Nanobody replacements against a Microvirga head-tail connector protein

How can a few antibody loops grip a mostly helical surface where greasy side chains lie among charged and polar ones? A binder has to cover the hydrocarbon without stranding a buried charge or hydrogen-bonding group. That was the problem posed by this site on the head-tail connector protein from an unclassified Microvirga.

Target sequence: MAEPFVTLEEAKAYLRIDHTDDDVRLGILLRAAQRWALDECRLTEAPTSLVVLDQFKTAALLKLEDLFDGSATGERTLRARELIDSHRVLRV

Starting nanobody (VHH), 125 residues: QVQLQESGGGLVQAGGSLRLSCAASGHTRSLLSMGWFRQAPGKEREFVGAITIITGYTSYADSVKDRFTISRDNAKNTVYLEMNNLKPEDTAVYYCAANGGLPGDGFRPEKYDYWGQGTQVTVSS

Predicted complex (target, then binder):
């Protein structure tokens, strides 16, 4: 199981949520967003480079916002994919 | 679009400190990165540091590492540059810059879509 690389606190700060009413739902969506980012690049674990990790954190947060708004493939998801696309593991 | 306004520049003695602000207005939700560049007379504009707005991750030029700190206040759409232990060679016009992407392998001015008007920082001996 891959370790999380974005905390719920970071996610709430990004979404500007200062209450706990949505914590369970946010936790589920945040896990999905992090898995999505890794899967798009065919990675099993978050990158160890801090610069690359920042790109993956940004991508996961953008994806999370789409999921939270009820849009599985909105505009933020497209931006998120573009941020991490160059790190994708190519198949032979 | 997006407008950037720097403030906080001025005259300071060597060894002193100064804090610059950059307020963003307009369509600021499109921004992913904000940063600082500086230009001394007769020189090209050089990178000082940048912050990823969403995550708070910061990057700095080697010449200012450990002396300068970038922070953000997302509620105010404002980024700060705290400059400590200032040296005469830090004298320059400081520009705030922003874009809707993240710099990959470089912090070149061409990667930034929006620019402020600049604020003068002068460090005397």
């Amino acid at each position: 199981m891959a370790e999380p690389f974005v905390t719920l606190e970071e996610a709430k700060a990004y979404l500007r949520i200062d209450h706990t009413d949505d914590d369970v739902r946010l936790g589920i969506l945040l896990r999905a967003a992090q898995r999505w980012a890794l899967d798009e690049c065919r990675l099993t674990e978050a990158p160890t480079s801090l610069v690359v990790l920042d790109q993956f954190k940004t991508a996961a947060l953008l994806k999370l916002e789409d999921l939270f708004d009820g849009s599985a493939t909105g505009e933020r998801t497209l931006r998120a994919r573009e941020l991490i696309d160059s790190h994708r593991v190519l198949r032979v | 679009q997006v407008q950037l306004q720097e403030s906080g520049g001025g005259l300071v003695q060597a060894g002193g400190s100064l804090r610059l602000s950059c307020a963003a207005s307009g369509h600021t939700r499109s921004l992913l990165s904000m940063g600082w560049f500086r230009q001394a007379p007769g020189k090209e504009r050089e990178f000082v540091g940048a912050i990823t707005i969403i995550t708070g991750y910061t990057s700095y030029a080697d010449s200012v590492k450990d002396r300068f700190t970038i922070s953000r206040d997302n509620a105010k759409n404002t980024v700060y540059l705290e400059m400590n232990n200032l040296k005469p060679e830090d004298t320059a016009v400081y520009y705030c810059a922003a874009n809707g992407g993240l710099p990959g392998d470089g912090f070149r001015p061409e990667k930034y879509d929006y620019w402020g008007q600049g604020t003068q920082v002068t460090v005397s001996s």

Every structure and binding outcome here was computed, and none was measured. Numbering runs sequentially along each chain, not by an antibody scheme. A script chose the replacements, making each variant from the incumbent, the best design up to that point.

1. L32I and Y57R changed the binder's CDR1 leucine, which rested on target R79 and L83, and its CDR2 tyrosine, which lay against target L50, V51 and D54. The variant was predicted to bind far worse than the starting design. No reliable complex emerged. Arginine may have been a poor cover for two hydrophobic residues, though isoleucine's different branching could also have mattered.

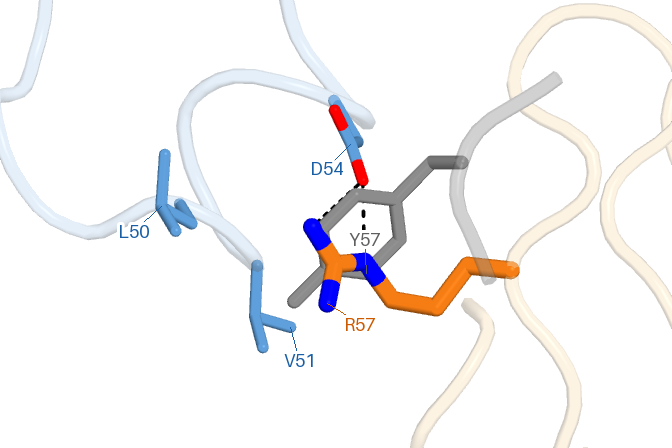
Y57R beside target L50, V51 and D54, with the old side chain gray, the new one orange and target residues blue, as in all close-ups. Only one of the repeated predictions is pictured each time, with dashes for its possible hydrogen bonds; the description keeps to bonds found in a majority of the models.

2. T55L and Y57L put two leucines in CDR2, where T55 had packed and hydrogen-bonded against target D54 and Y57 had covered the patch beside it. By the score, this was far inferior. The binding geometry was uncertain, but leucine could supply neither threonine's hydroxyl nor tyrosine's flat face, and either loss might have been costly.

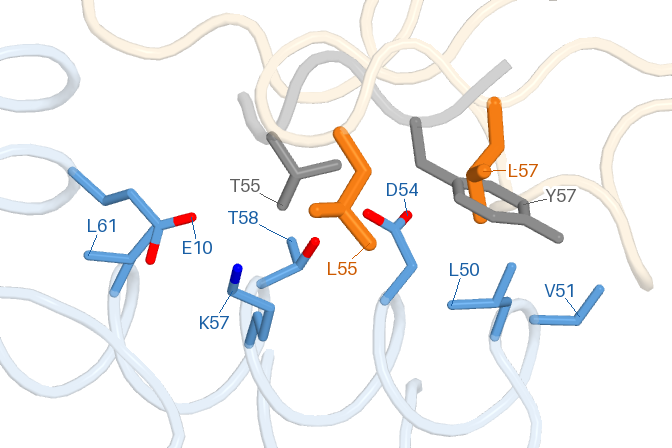
T55L and Y57L with target residues including L50, V51, D54 and T58.

3. R29K and T55D altered that same threonine and a CDR1 arginine, which formed a salt bridge with target E65 while sitting near the like charges of target R16 and R76. Predicted binding was much worse, with no dependable placement. Lysine preserved the positive charge, so the likelier culprit was aspartate, which would have faced the negative D54.

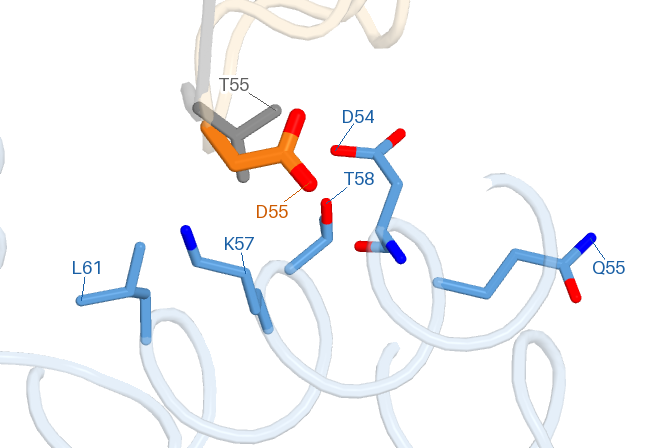
T55D overlaid on the earlier pose, near target D54, K57 and T58.

4. R29Y and T55S exchanged the binder's salt-bridging arginine for a neutral ring and trimmed a methyl group from the threonine touching target D54. The variant proved far inferior by the score and could not be placed confidently. Serine kept a hydroxyl, so lost methyl packing or the lost bridge to E65 seemed the more plausible causes.

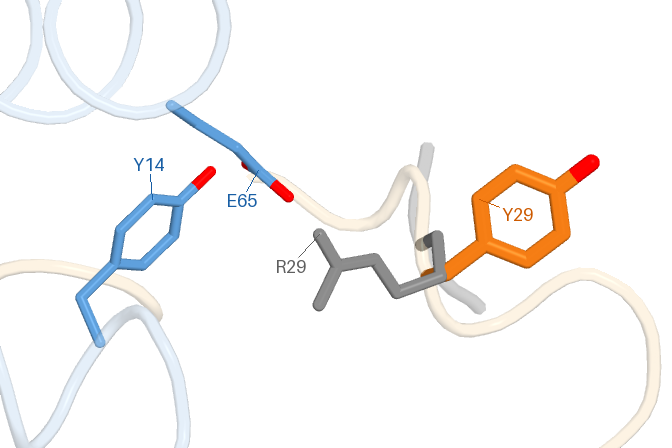
R29Y overlaid on the earlier pose, near target Y14 and E65.

5. L32F and T55Y introduced rings where the binder met target R79 and L83, and target D54, respectively. This pair was predicted to bind much worse. Without a trustworthy structure, crowding was only a guess, though tyrosine would have held its hydroxyl much farther out than threonine did.

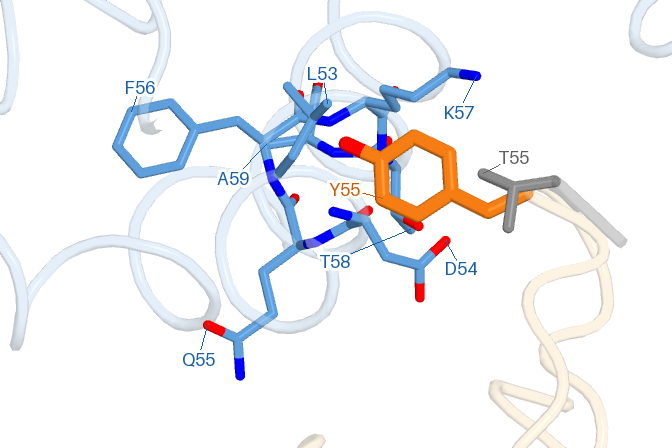
T55Y overlaid on the earlier pose, near target D54, K57 and T58.

6. T52S and Y57W shrank a second CDR2 threonine that packed and hydrogen-bonded against target D54, and enlarged the ring over L50, V51 and D54. The score rated the variant far inferior, and its docking was unresolved. Both kept their chemical class, which suggested that shape mattered somewhere around D54.

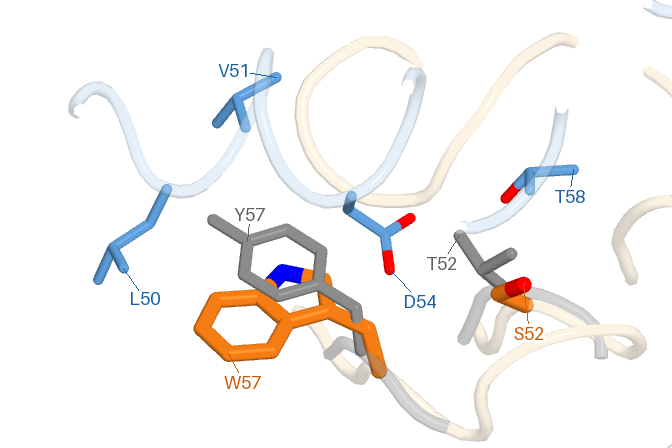
Y57W and T52S with target L50, V51, D54 and T58.

7. R29Y and S30L changed neighbors in CDR1: the partner of target E65, and a serine whose backbone hydrogen-bonded to target R79. Again the prediction was far worse binding, with no credible pose. Leucine could in principle have kept a backbone bond. Sharing R29Y with variant 4 cast suspicion on that replacement without isolating it.

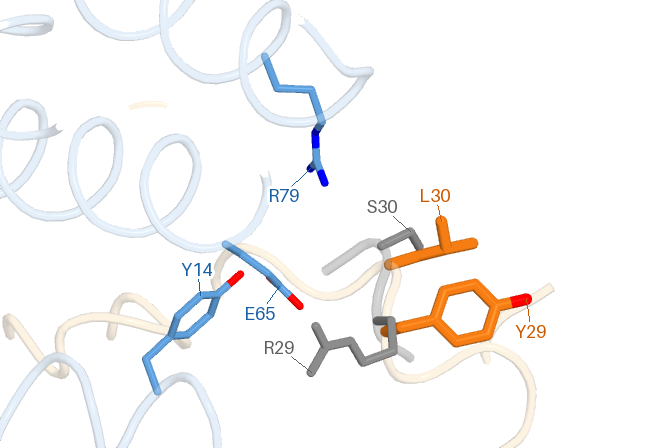
R29Y and S30L overlaid on the earlier pose, near target Y14, E65 and R79.

8. I53L and G100R replaced a CDR2 residue with no consistent target contact and a CDR3 glycine whose backbone hydrogen-bonded to target R79. The variant was superior by the score and became the incumbent, carrying both forward. R100 kept the backbone bond and L53 still had no regular partner, so the contacts did not explain the gain.

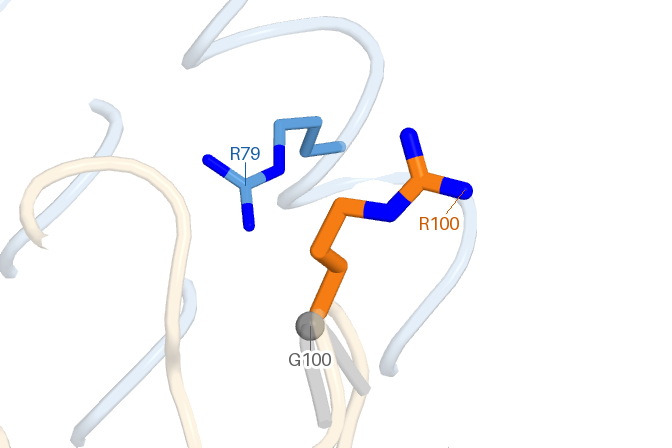
G100R beside target R79.

9. G104Y and D105E enlarged two CDR3 residues that only grazed the target, G104 at V51 and Q55, and D105 at V51. Binding was predicted to be worse than the incumbent's. Y104 packed on V51, while E105 made no lasting contact. The added packing was apparently not enough to offset some other cost, perhaps in loop shape.

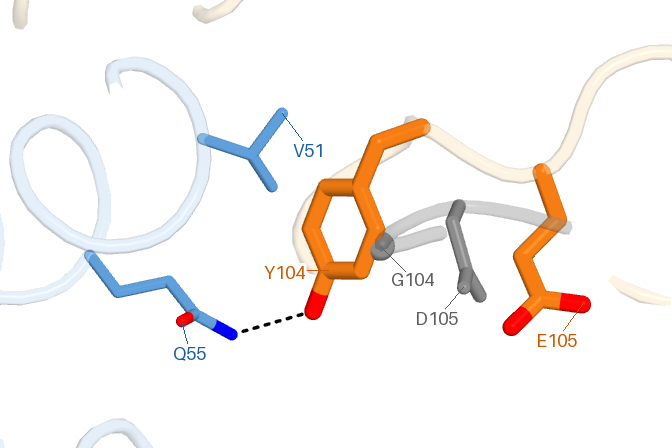
G104Y and D105E near target V51 and Q55, with the old binder overlaid on the new pose.

10. Y57Q and G104K replaced the binder's ring over target L50, V51 and D54 and the glycine skimming V51 and Q55. The result was far inferior by the score. Q57 touched only D54, while K104 packed on V51. Losing the ring's cover of L50 and V51 was a likely cause.

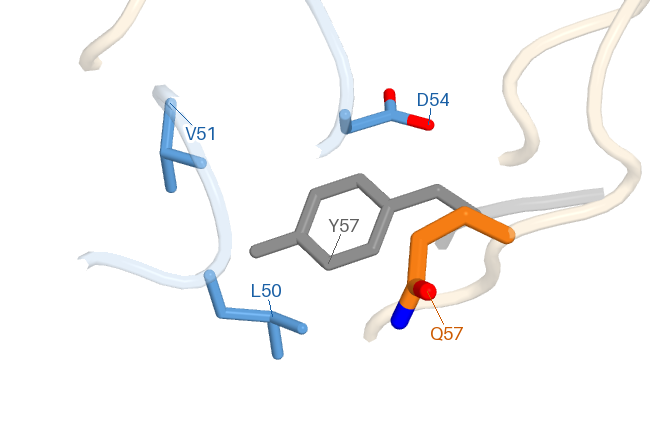
Y57Q with target L50, V51 and D54.

11. Y57H and R100N changed the same ring and the CDR3 residue whose backbone bonded to target R79. The variant was predicted to bind far worse, and no convincing arrangement was found. Histidine, though aromatic, may have been too small and polar for L50 and V51. Undoing the recently acquired arginine could also have hurt.

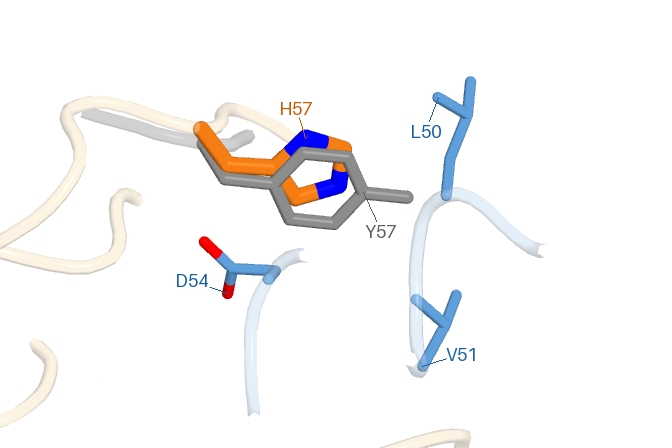
Y57H with target L50, V51 and D54.

12. Y57F and N99S removed the hydroxyl from that ring and shortened a CDR3 residue that had no stable target contact. Predicted binding was better, and the new incumbent kept both. F57 still packed on target L50, V51 and D54, and S99 stayed out of steady contact. The hydroxyl was evidently dispensable, though the unchanged contacts did not reveal which replacement helped.

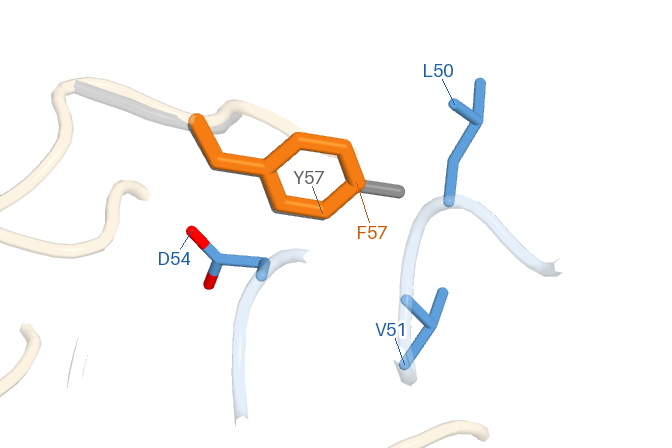
Y57F with target L50, V51 and D54.

13. T55G and L102Y stripped the side chain that bonded to target D54 and by now also touched K57, and enlarged the CDR3 leucine lying on target Q55, T58 and L83. By the score the variant was far inferior, with no reliable pose. Glycine necessarily gave up the hydroxyl, and tyrosine may have overfilled the leucine's space.

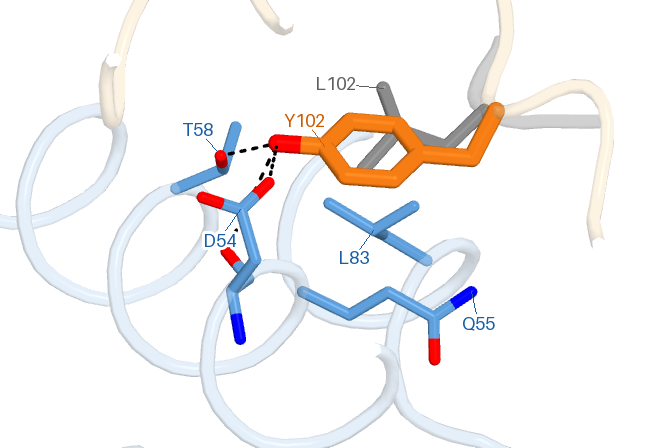
L102Y with target D54, Q55, T58 and L83.

14. L102N and G104P replaced that leucine and the glycine brushing target V51 and Q55. The variant was predicted to bind about equally well, so the incumbent stayed. N102 hydrogen-bonded to target D54 and T58, and both packed and made a backbone hydrogen bond with Q55, while P104 packed on V51 and Q55. These contacts may have compensated for losing the one with L83.

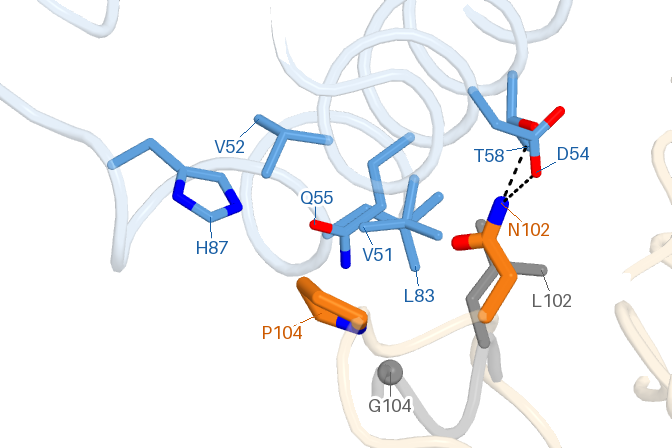
L102N and G104P with target residues including V51, D54, Q55, T58 and L83.

15. I54P and K111E changed a CDR2 isoleucine nestled against target Y14, L61 and L62, and reversed a CDR3 charge with no persistent target contact. The score judged this superior, and both entered the incumbent. P54 packed on Y14 and T58, and the binder's framework N74 gained a backbone hydrogen bond to target R16. Proline may have settled the loop into a better fit, but the charge reversal could have contributed too.

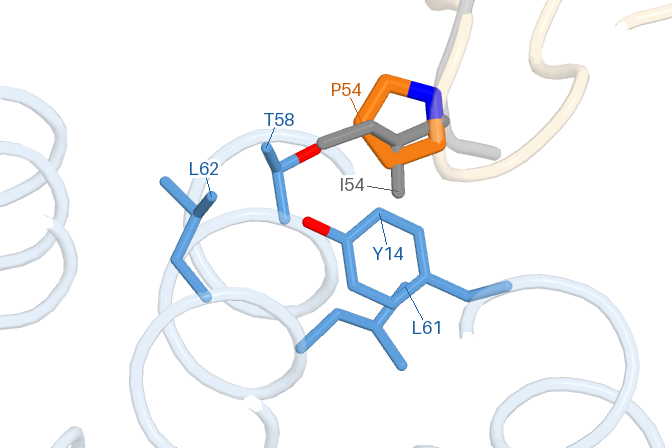
I54P with target Y14, T58, L61 and L62.

16. P54F and L102W placed large rings at the binder positions touching target Y14 and T58, and target Q55, T58 and L83. This variant was predicted to bind far worse and yielded no dependable complex. Both positions bordered T58, where the extra bulk may not have fitted.

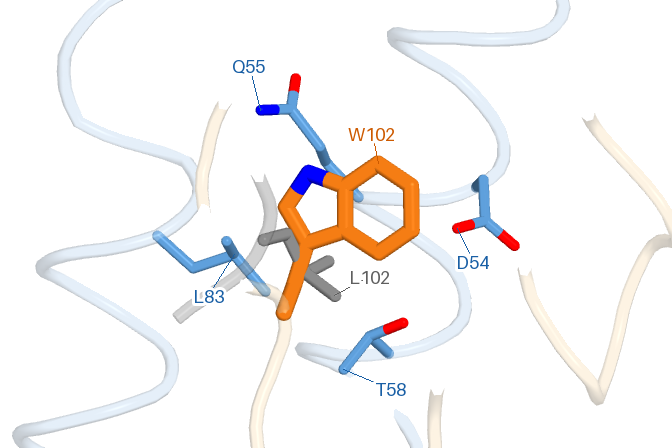
L102W with target D54, Q55, T58 and L83.

The best design overall was variant 15, carrying I53L, I54P, Y57F, N99S, G100R and K111E. It was predicted to bind far better than the start, with a confidently modelled interface.

Final sequence: QVQLQESGGGLVQAGGSLRLSCAASGHTRSLLSMGWFRQAPGKEREFVGAITLPTGFTSYADSVKDRFTISRDNAKNTVYLEMNNLKPEDTAVYYCAASRGLPGDGFRPEEYDYWGQGTQVTVSS

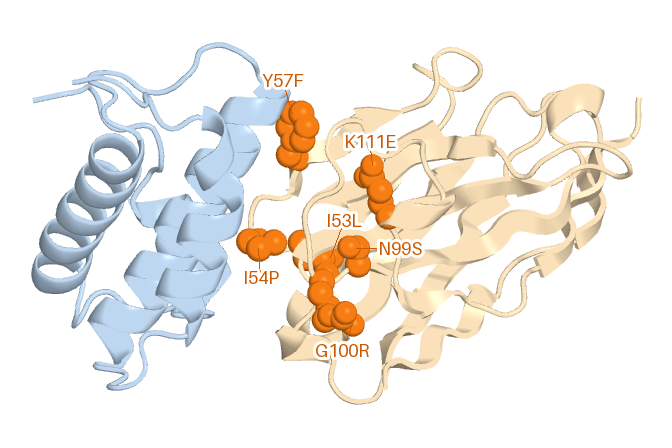
The final complex, with the target pale blue, the binder pale orange and side chains that differ from the start as orange spheres.

Since replacements always came in pairs, the lessons for individual positions remained inferences. The predictions favored threonines at binder positions 52 and 55, both hydrogen-bonding to target D54, and a six-membered aromatic ring at 57 over target L50 and V51. Compact residues suited the neighborhood of target T58: proline at 54, which also met Y14, and leucine at 102, where asparagine was tolerated alongside P104. Binder L32 covered target L62, R79 and L83, while backbone hydrogen bonds linked binder S30 and R100 to target R79, and binder N74 to target R16.

The predictions argued against disturbing either threonine, putting large rings at 32, 54 or 102, or giving 57 a charged, strongly polar, aliphatic or oversized side chain. What they favored was a close fit around target D54, with hydroxyls for its carboxylate and a flat hydrophobic face for the patch next door.